The target is a carboxypeptidase-like regulatory domain-containing protein from Persicobacter; the chain shown may be one domain of it. The binder is a minibinder of 94 residues.

Target sequence: MSQHLHLILFFSFLIFSSCKQPEQTTSGTVKGQITWASGNMMPSIGTAPQQPTGVERTIHFAVPVKDANIKRNAEGLIDKAGIEIVESAKSNADGQFEIALPAGKYSVLTEEDGGLFANSMNGQGELNPVTVTSGGVATMNIVVNYKAVY

Starting binder sequence: MKVEIYLYNLNGELDDVLDVDLDEDDFDFDKPRRRPIEFEDDGRTYTLTIFSVSDPDEDGKRVYGILAEVDSDDEDGESTTDQYLAVLVIDDDD

Modelled complex:
């Protein structure tokens, strides 16, 4: 008698979580920290730490960018051509940022001298992906590391 | 192949030991590909990108400098993506 009631309530709760208000629907928050790492990173256990530090950057939230569709320069930075930026934020001196965005999927790209930066992708090849849900919060802590030595 | 991954923070402290099933057809321990090591553990998705590698020791083992990304989803649209630098030792289970 009770088994199907629990399943129905759970399914209804998931449908309810997609409910949006007409006048102010579809926005969520992305926040986090941008840090900078550079220099010789020869790996060793017990070496004095080289910790990344917070950094000011312009952060672009773009329509999802596939790695297969971009061009990179010799430093691995991404050519801005063809990338549709929806909104941008700036991190402070400690690297912290916060921005409200329309709900949807984005690629998170930092502005660098000579191009855009992203260092990760999902299984669909989308660069630095984030999903923003209405009323939700996505935390993104990013290490900008294109000048760290391999 | 089944391996243990020893994850050290930059202070040289051991943070975790992870049991991972690596596909050796996709991973060259001497010249790691640009493909990350991906796995799930305790509801988290780990993506470990190797950016540097030591010379091998006398047993052929190497130390890897990595960018770790840990992705967590929770209920109702809360999410976290946390990138950090770390050091790995990978020990295969014979």
């Amino acid at each position: 008698m009770s088994q199907h009631l629990h399943l129905i309530l759970f399914f209804s709760f998931l449908i309810f979580s997609s409910c949006k208000q007409p006048e102010q629907t579809t926005s969520g928050t992305v926040k986090g920290q941008i840090t900078w790492a550079s220099g010789n990173m020869m790996p060793s256990i017990g070496t004095a730490p080289q910790q990344p530090t917070g950094v000011e950057r312009t952060i672009h939230f773009a329509v999802p960018v596939k790695d297969a569709n971009i061009k990179r320069n010799a430093e691995g930075l991404i050519d801005k051509a063809g990338i549709e930026i929806v909104e941008s934020a700036k991190s402070n001196a400690d690297g912290q940022f916060e921005i409200a965005l329309p709900a949807g999927k984005y690629s998170v790209l930092t502005e660098e001298d000579g191009g855009l930066f992203a260092n990760s992708m999902n299984g669909q090849g989308e660069l630095n992906p984030v999903t923003v849900t209405s009323g939700g919060v996505a935390t993104m802590n990013i290490v900008v590391n294109y000048k760290a030595v391999y | 192949m089944k391996v243990e991954i020893y994850l050290y923070n930059l202070n040289g402290e051991l943070d975790d030991v992870l049991d991972v099933d690596l596909d050796e057809d996709d991973f060259d321990f001497d010249k790691p590909r640009r493909r990350p090591i991906e796995f799930e553990d305790d509801g988290r998705t780990y993506t470990l990108t190797i950016f540097s590698v030591s010379d091998p020791d006398e047993d052929g083992k190497r130390v890897y400098g990595i960018l770790a990304e840990v992705d967590s989803d929770d209920e109702d649209g809360e999410s976290t993506t946390d990138q950090y630098l770390a050091v790995l030792v990978i020990d295969d289970d014979d």

Nothing here is measured in a laboratory: the structures are computed, and each effect is called from how a structure prediction model rates the interface. Whether any of these designs really binds is unknown.

In the starting model, the binder's sixth strand lies along the target strand running from Val137 to Val143. Ser79, Thr81 and Gln83 of the binder pair with it backbone to backbone, and the Gln83 side chain also hydrogen-bonds to target Asn119 and to the backbone of Val143. Around this seam, binder Leu85 packs on target Met41, Pro52 and Val143, Leu10 on Pro49 and Gln51, and Phe51 on Met41 and Tyr150. This design is the first reference. A variant predicted to bind better replaces it; otherwise the reference stands.

**Variant 1: Ser79 to Tyr, Gln83 to Glu**

With Ser79 to Tyr and Gln83 to Glu introduced, the predicted affinity of the binder for the target falls sharply. The reference stands. Both residues sit on the pairing strand, where Gln83 bonds to target Asn119, Asn141 and Val143. The model settles on no reliable placement for the variant, so its new contacts cannot be read. One possible reason is that Glu brings a negative charge to a spot where the neutral Gln side chain was well accommodated.

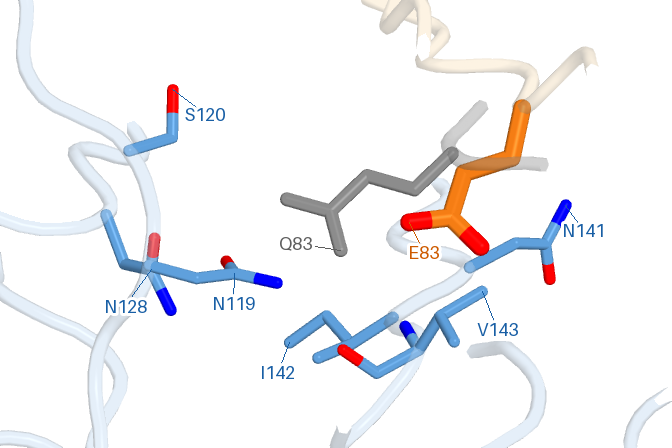
Gln83 to Glu, with the variant laid onto the earlier design's pose: old side chain gray, new one orange, and target Asn119, Ser120, Asn128, Asn141, Ile142 and Val143 blue. Each close-up shows one of several predicted models, with close polar atoms joined by dashes; a bond that most other predictions lack is treated as absent in the text.

**Variant 2: Thr49 to His, Phe51 to Asn, Thr81 to Ser**

Predicted effect on affinity of Thr49 to His, Phe51 to Asn and Thr81 to Ser: beneficial. This variant becomes the reference. His49, on strand 4, only grazes target Asn119 and Ser120. Asn51, in a loop, keeps Tyr150 but gives up Met41, and Ser81 keeps its backbone pairing while losing the packing on Met140. The binder shifts, so that Ser52 pairs with Tyr150 through the backbone and Leu85 also packs there. These gains around Tyr150 may outweigh the losses, though the three mutations are not separated.

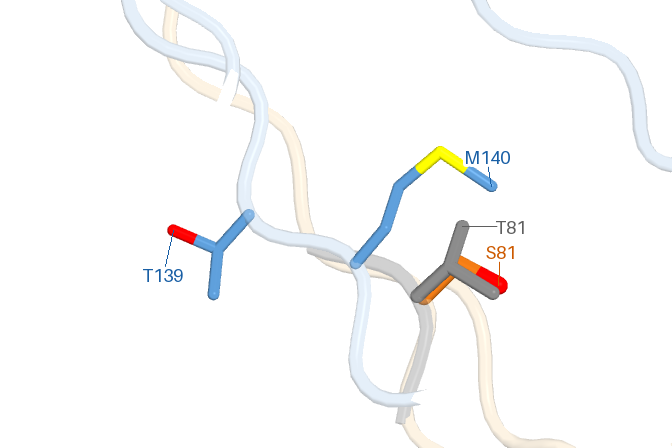
Thr81 to Ser, with target Thr139 and Met140.

**Variant 3: Ile66 to Leu, Ser81 to Glu, Leu85 to Gly**

Computed against the reference, Ile66 to Leu, Ser81 to Glu and Leu85 to Gly together are strongly negative for binding. The reference stands. The binder adopts a different pose. Leu85 had packed on target Met41, Pro52, Val143 and Tyr150; Gly85 merely brushes Pro49 and Gln51, as does Leu66. Glu81 keeps a hydrogen bond to Asn141 but not the pairing with Thr139. Gly has no side chain to fill the space Leu occupied, a likely contributor to the drop.

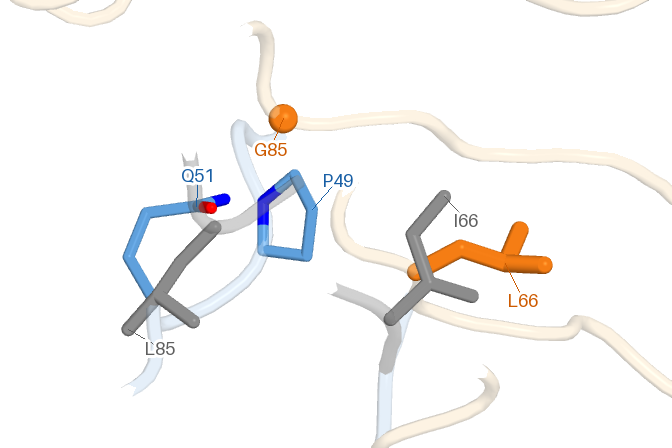
Leu85 to Gly and Ile66 to Leu, with the old binder laid onto the new pose, near target Pro49 and Gln51.

**Variant 4: Leu67 to Gln, Gln83 to Tyr, Leu85 to Ile**

What Leu67 to Gln, Gln83 to Tyr and Leu85 to Ile do to binding, by prediction, is weaken it greatly. The reference stands. In it, Leu67 on strand 5 packs on target Val143 and Tyr150, Gln83 bonds to Asn119 and Val143, and Leu85 covers a greasy patch. No trustworthy pose emerges for the variant. Tyr lacks the amide group that Gln83 uses, which may matter here, but the three changes cannot be told apart.

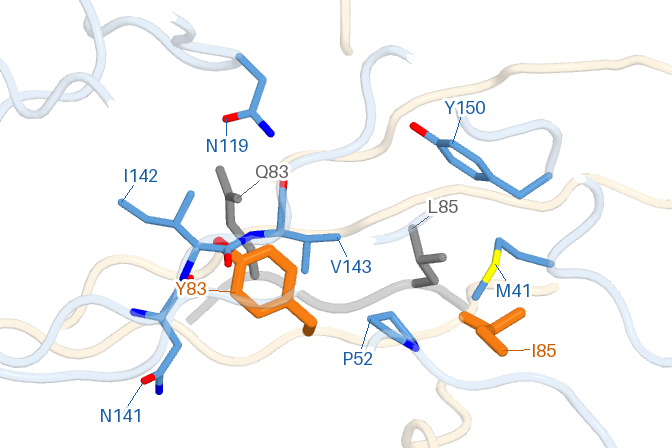
Gln83 to Tyr and Leu85 to Ile, with the variant laid onto the earlier design's pose, beside target Met41, Pro52, Asn119, Asn141, Ile142, Val143 and Tyr150.

**Variant 5: Asn51 to Arg, Ser79 to Pro**

It is binding to the target that is assessed for the Asn51 to Arg and Ser79 to Pro variant; it is predicted to bind far less strongly than the reference. The reference stands. Arg51 still packs on target Tyr150. Pro79 touches Ala138 and keeps the pairing with Thr139 but loses that with Val137. The pose shifts: Tyr8 reaches Ala48 and Pro49, while Ser52 loses its backbone bond to Tyr150. Proline generally suits a paired strand poorly, a plausible part of the cause.

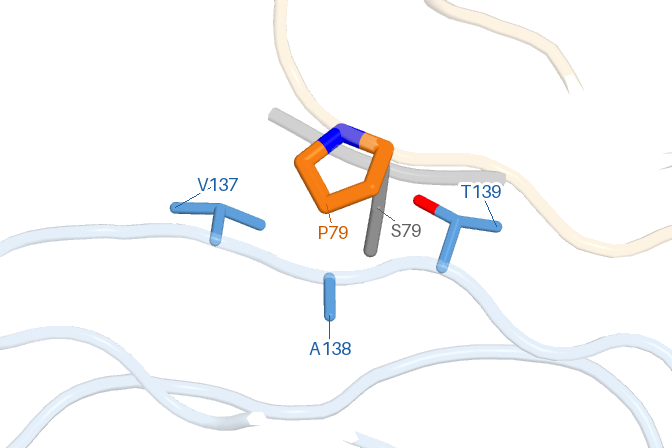
Ser79 to Pro, with target Val137, Ala138 and Thr139.

**Variant 6: Arg33 to Tyr, Ser81 to Val**

Comment attached to Arg33 to Tyr and Ser81 to Val: the pair seems, by prediction, to help binding. This variant becomes the reference. Position 33, in a loop, has no steady target contact before or after. Val81 keeps the backbone pairing with target Thr139 and Asn141 and adds packing on Met140. The pose shifts, bringing Tyr8 onto Thr47, Ala48 and Pro49, while Asn51 leaves Tyr150 and Leu10 leaves Gln51. Val is greasier than Ser, which may suit Met140, but the share of each mutation is unknown.

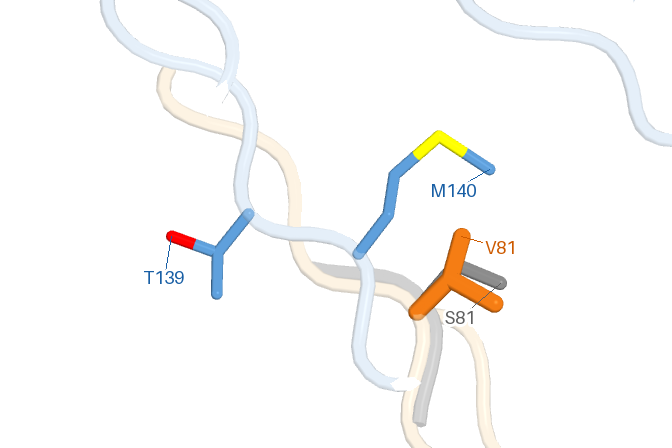
Ser81 to Val, with target Thr139 and Met140.

**Variant 7: Asp82 to Asn, Leu85 to Gln**

With Asp82 to Asn and Leu85 to Gln introduced, the predicted affinity of the binder for the target drops steeply. The reference stands. Asn82 keeps the hydrogen bond to target Asn141 that Asp82 made. Gln85 stays on Pro52, adds Pro49 and bonds to Tyr150, but no longer packs on Val143. A polar side chain probably suits this largely greasy pocket less well than Leu, even with a new hydrogen bond.

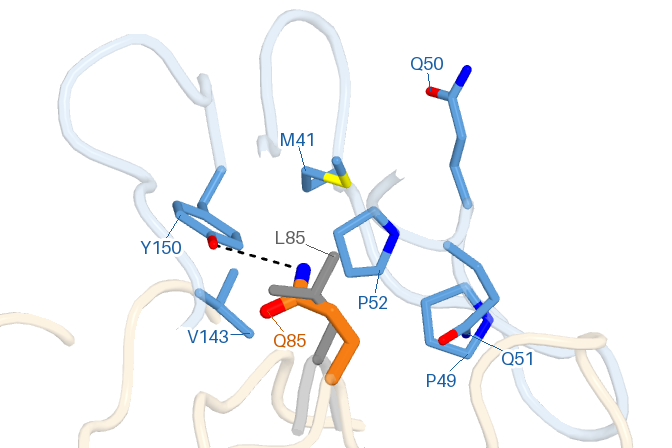
Leu85 to Gln, with target Met41, Pro49, Gln50, Gln51, Pro52, Val143 and Tyr150.

**Variant 8: Asn11 to Gln, Ser79 to Pro**

Predicted effect on affinity of Asn11 to Gln and Ser79 to Pro: severely detrimental. The reference stands. Asn11, in a loop, has no steady target contact in the reference, whereas Ser79 pairs with target Thr139 through the backbone. The variant's pose is too uncertain to read. Proline's poor fit in a paired strand is again a reasonable suspicion, not a demonstrated cause.

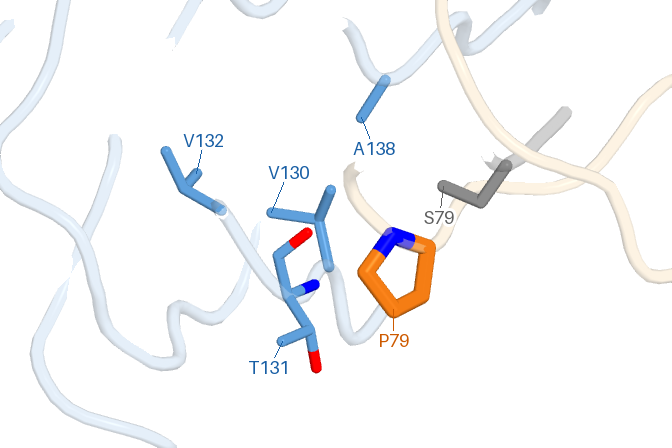
Ser79 to Pro, with the variant laid onto the earlier design's pose, near target Val130, Thr131, Val132 and Ala138.

**Variant 9: Thr47 to Asp, Ile66 to Ala**

Computed against the reference, Thr47 to Asp and Ile66 to Ala are together strongly negative for binding. The reference stands. Neither residue matters much at the interface directly: Thr47 makes no steady contact, and Ile66 only skims target Tyr150. Yet the binder shifts, and Leu10 loses Thr35 and Pro52 while His49 loses Ser120. Phe29 gains Tyr150, and Tyr33 gains Arg72. The contacts do not explain why these two changes should cost so much.

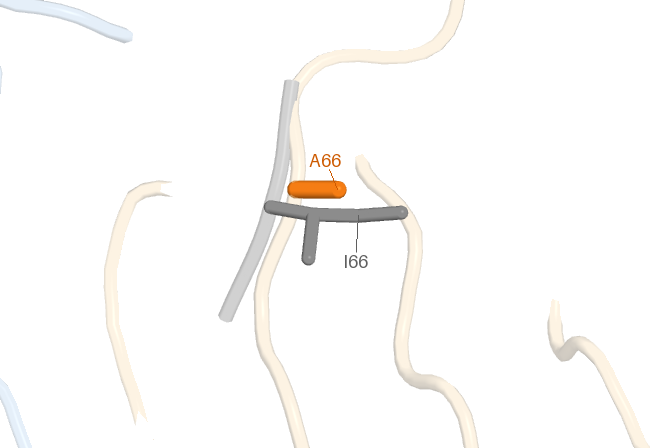
Ile66 to Ala, with the old binder laid onto the new pose and no target residue close enough to be drawn.

**Variant 10: Ser52 to Trp, Ile66 to Tyr, Leu85 to Phe**

What Ser52 to Trp, Ile66 to Tyr and Leu85 to Phe do to binding, by prediction, is weaken it greatly. The reference stands. All three positions lie near target Tyr150, and Leu85 also packs on Pro52 and Val143. The variant has no dependable pose. Three larger aromatic side chains may simply crowd this region, though which one does the harm is not shown.

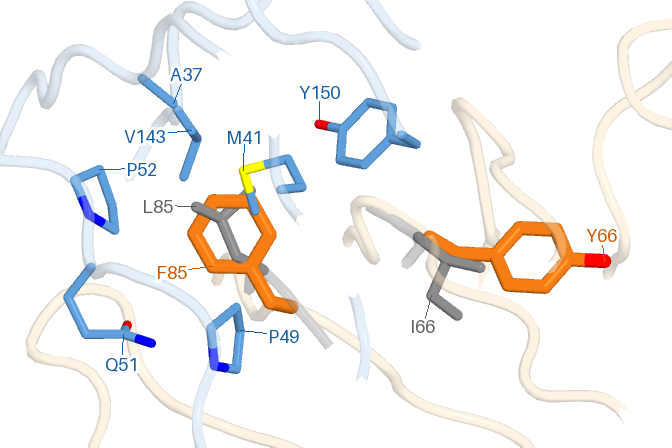
Leu85 to Phe and Ile66 to Tyr, with the variant laid onto the earlier design's pose, beside target Ala37, Met41, Pro49, Gln51, Pro52, Val143 and Tyr150.

**Variant 11: Leu10 to Gln, Asn11 to Gln**

It is binding to the target that is assessed for the Leu10 to Gln and Asn11 to Gln variant; it is predicted to bind far less strongly than the reference. The reference stands. Gln10 still packs on target Thr35 and Pro52 and even gains hydrogen bonds to Thr35 and the backbone of Ile142. Gln11 lightly touches Gln33 and Gln51. Elsewhere Val63 loses Ser44 and Gln83 loses its packing on Val143. The added bonds do not rescue the prediction, and the contacts leave the size of the fall unexplained.

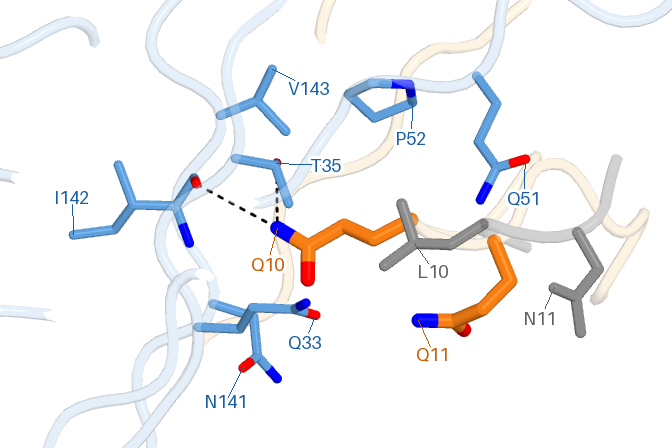
Leu10 to Gln and Asn11 to Gln, with target Gln33, Thr35, Gln51, Pro52, Asn141, Ile142 and Val143.

**Variant 12: Asn51 to Arg, Ser79 to Pro, Leu85 to Gln**

Comment attached to Asn51 to Arg, Ser79 to Pro and Leu85 to Gln: the trio seems, by prediction, to hurt binding badly. The reference stands. Arg51 gains target Tyr150, Pro79 keeps the pairing with Thr139, and Gln85 holds all of Leu85's contacts while adding a bond to Tyr150. The pose shifts, however, and Tyr8 loses Thr47, Ala48 and Pro49. Losing that aromatic packing may be part of the cost.

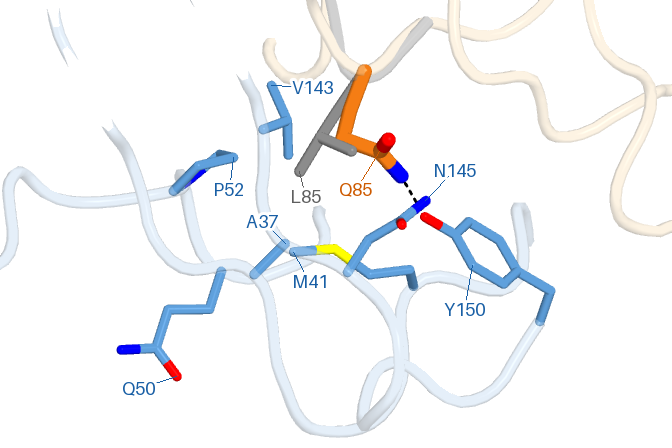
Leu85 to Gln, with target Ala37, Met41, Gln50, Pro52, Val143, Asn145 and Tyr150.

**Variant 13: Leu10 to Lys, Glu69 to Ser**

With Leu10 to Lys and Glu69 to Ser introduced, the predicted affinity of the binder for the target falls sharply. The reference stands. Lys10 trades the packing on target Thr35 and Pro52 for a hydrogen bond to Gln33. On strand 5, Ser69 scarcely meets Ser120, where Glu69 had made a hydrogen bond. Ser is shorter than Glu, which probably explains that lost bond; how the overall fall divides between the two mutations is open.

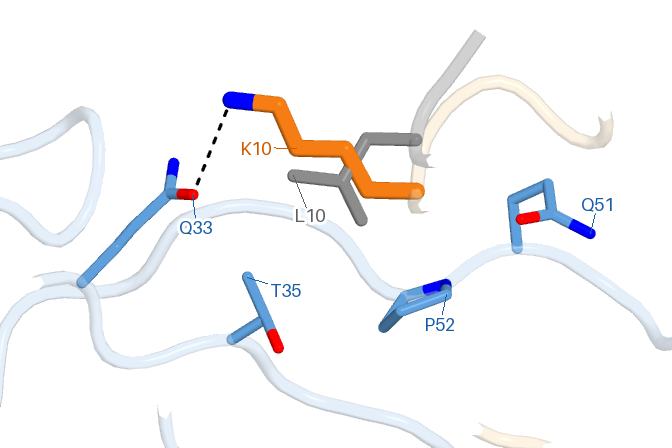
Leu10 to Lys, with target Gln33, Thr35, Gln51 and Pro52.

**Variant 14: Leu10 to Gln, Ser79 to Pro**

Predicted effect on affinity of Leu10 to Gln and Ser79 to Pro: severely detrimental. The reference stands. Leu10 packs on target Thr35 and Pro52, and Ser79 pairs with Thr139. With both replaced, the model offers no reliable arrangement. Exchanging a greasy side chain for a polar one beside Pro52 may contribute, but the pair is not separated.

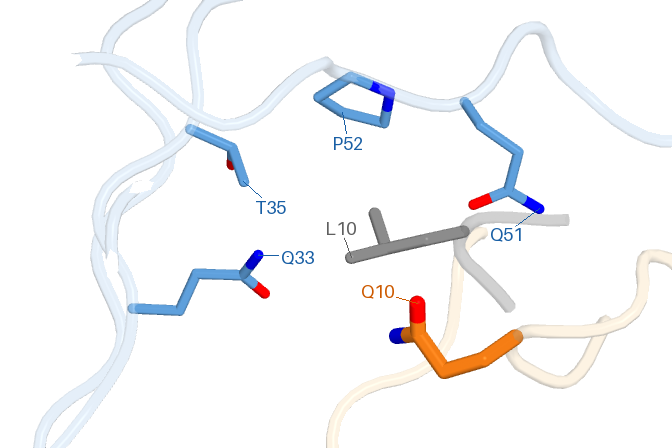
Leu10 to Gln, with target Gln33, Thr35, Gln51 and Pro52.

**Variant 15: Tyr8 to Lys, Ser79 to Ile, Val87 to Ser**

Computed against the reference, Tyr8 to Lys, Ser79 to Ile and Val87 to Ser are together strongly negative for binding. The reference stands. Tyr8, on strand 1, packs on target Thr47, Ala48 and Pro49, and Val87 shares Pro49 from strand 6. The variant's pose cannot be trusted. Lys and Ser are poorer packing partners than Tyr and Val, a likely factor alongside the untested share of Ile79.

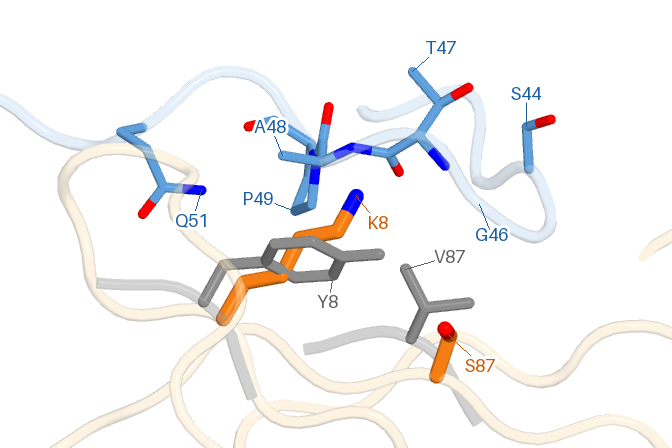
Tyr8 to Lys and Val87 to Ser, with the variant laid onto the earlier design's pose, near target Ser44, Gly46, Thr47, Ala48, Pro49 and Gln51.

**The final design**

The best design overall is the variant carrying Arg33 to Tyr and Ser81 to Val on top of Thr49 to His and Phe51 to Asn. Relative to the start, position 81 has gone from Thr to Val. Its predicted binding is far better than the starting design's, and its modelled interface is confident.

Final binder sequence: MKVEIYLYNLNGELDDVLDVDLDEDDFDFDKPYRRPIEFEDDGRTYTLHINSVSDPDEDGKRVYGILAEVDSDDEDGESTVDQYLAVLVIDDDD

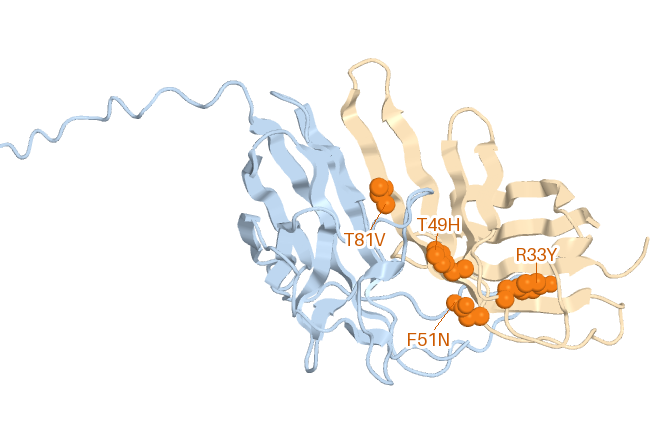
The whole final complex, with the target pale blue, the binder pale orange, and the side chains that differ from the start shown as orange spheres.

**What this target wants from a binder**

The predictions favor a strand laid along target residues 137 to 143, with greasy side chains flanking it. At position 79, Ser is the only residue that holds up; Pro, Tyr and Ile all appear in variants predicted to be far worse. At 81, Val pairs through its backbone and packs on Met140, while Glu appears in a failed combination. At 83, keep Gln, whose side chain reaches Asn119 and the backbone of Val143; Glu and Tyr both accompany large predicted losses.

Around the strand, the predictions favor Leu at 85 against Pro52, Val143 and Tyr150, since Gly, Ile, Gln and Phe all coincide with large falls. They also favor Leu at 10 over Gln or Lys, Tyr at 8 against Thr47 to Pro49, and Glu at 69 for Ser120. Avoid proline in the pairing strand, and do not count on a new hydrogen bond to repay lost greasy packing. Every variant changes at least two residues, so these are leanings about positions, not proof about any single mutation.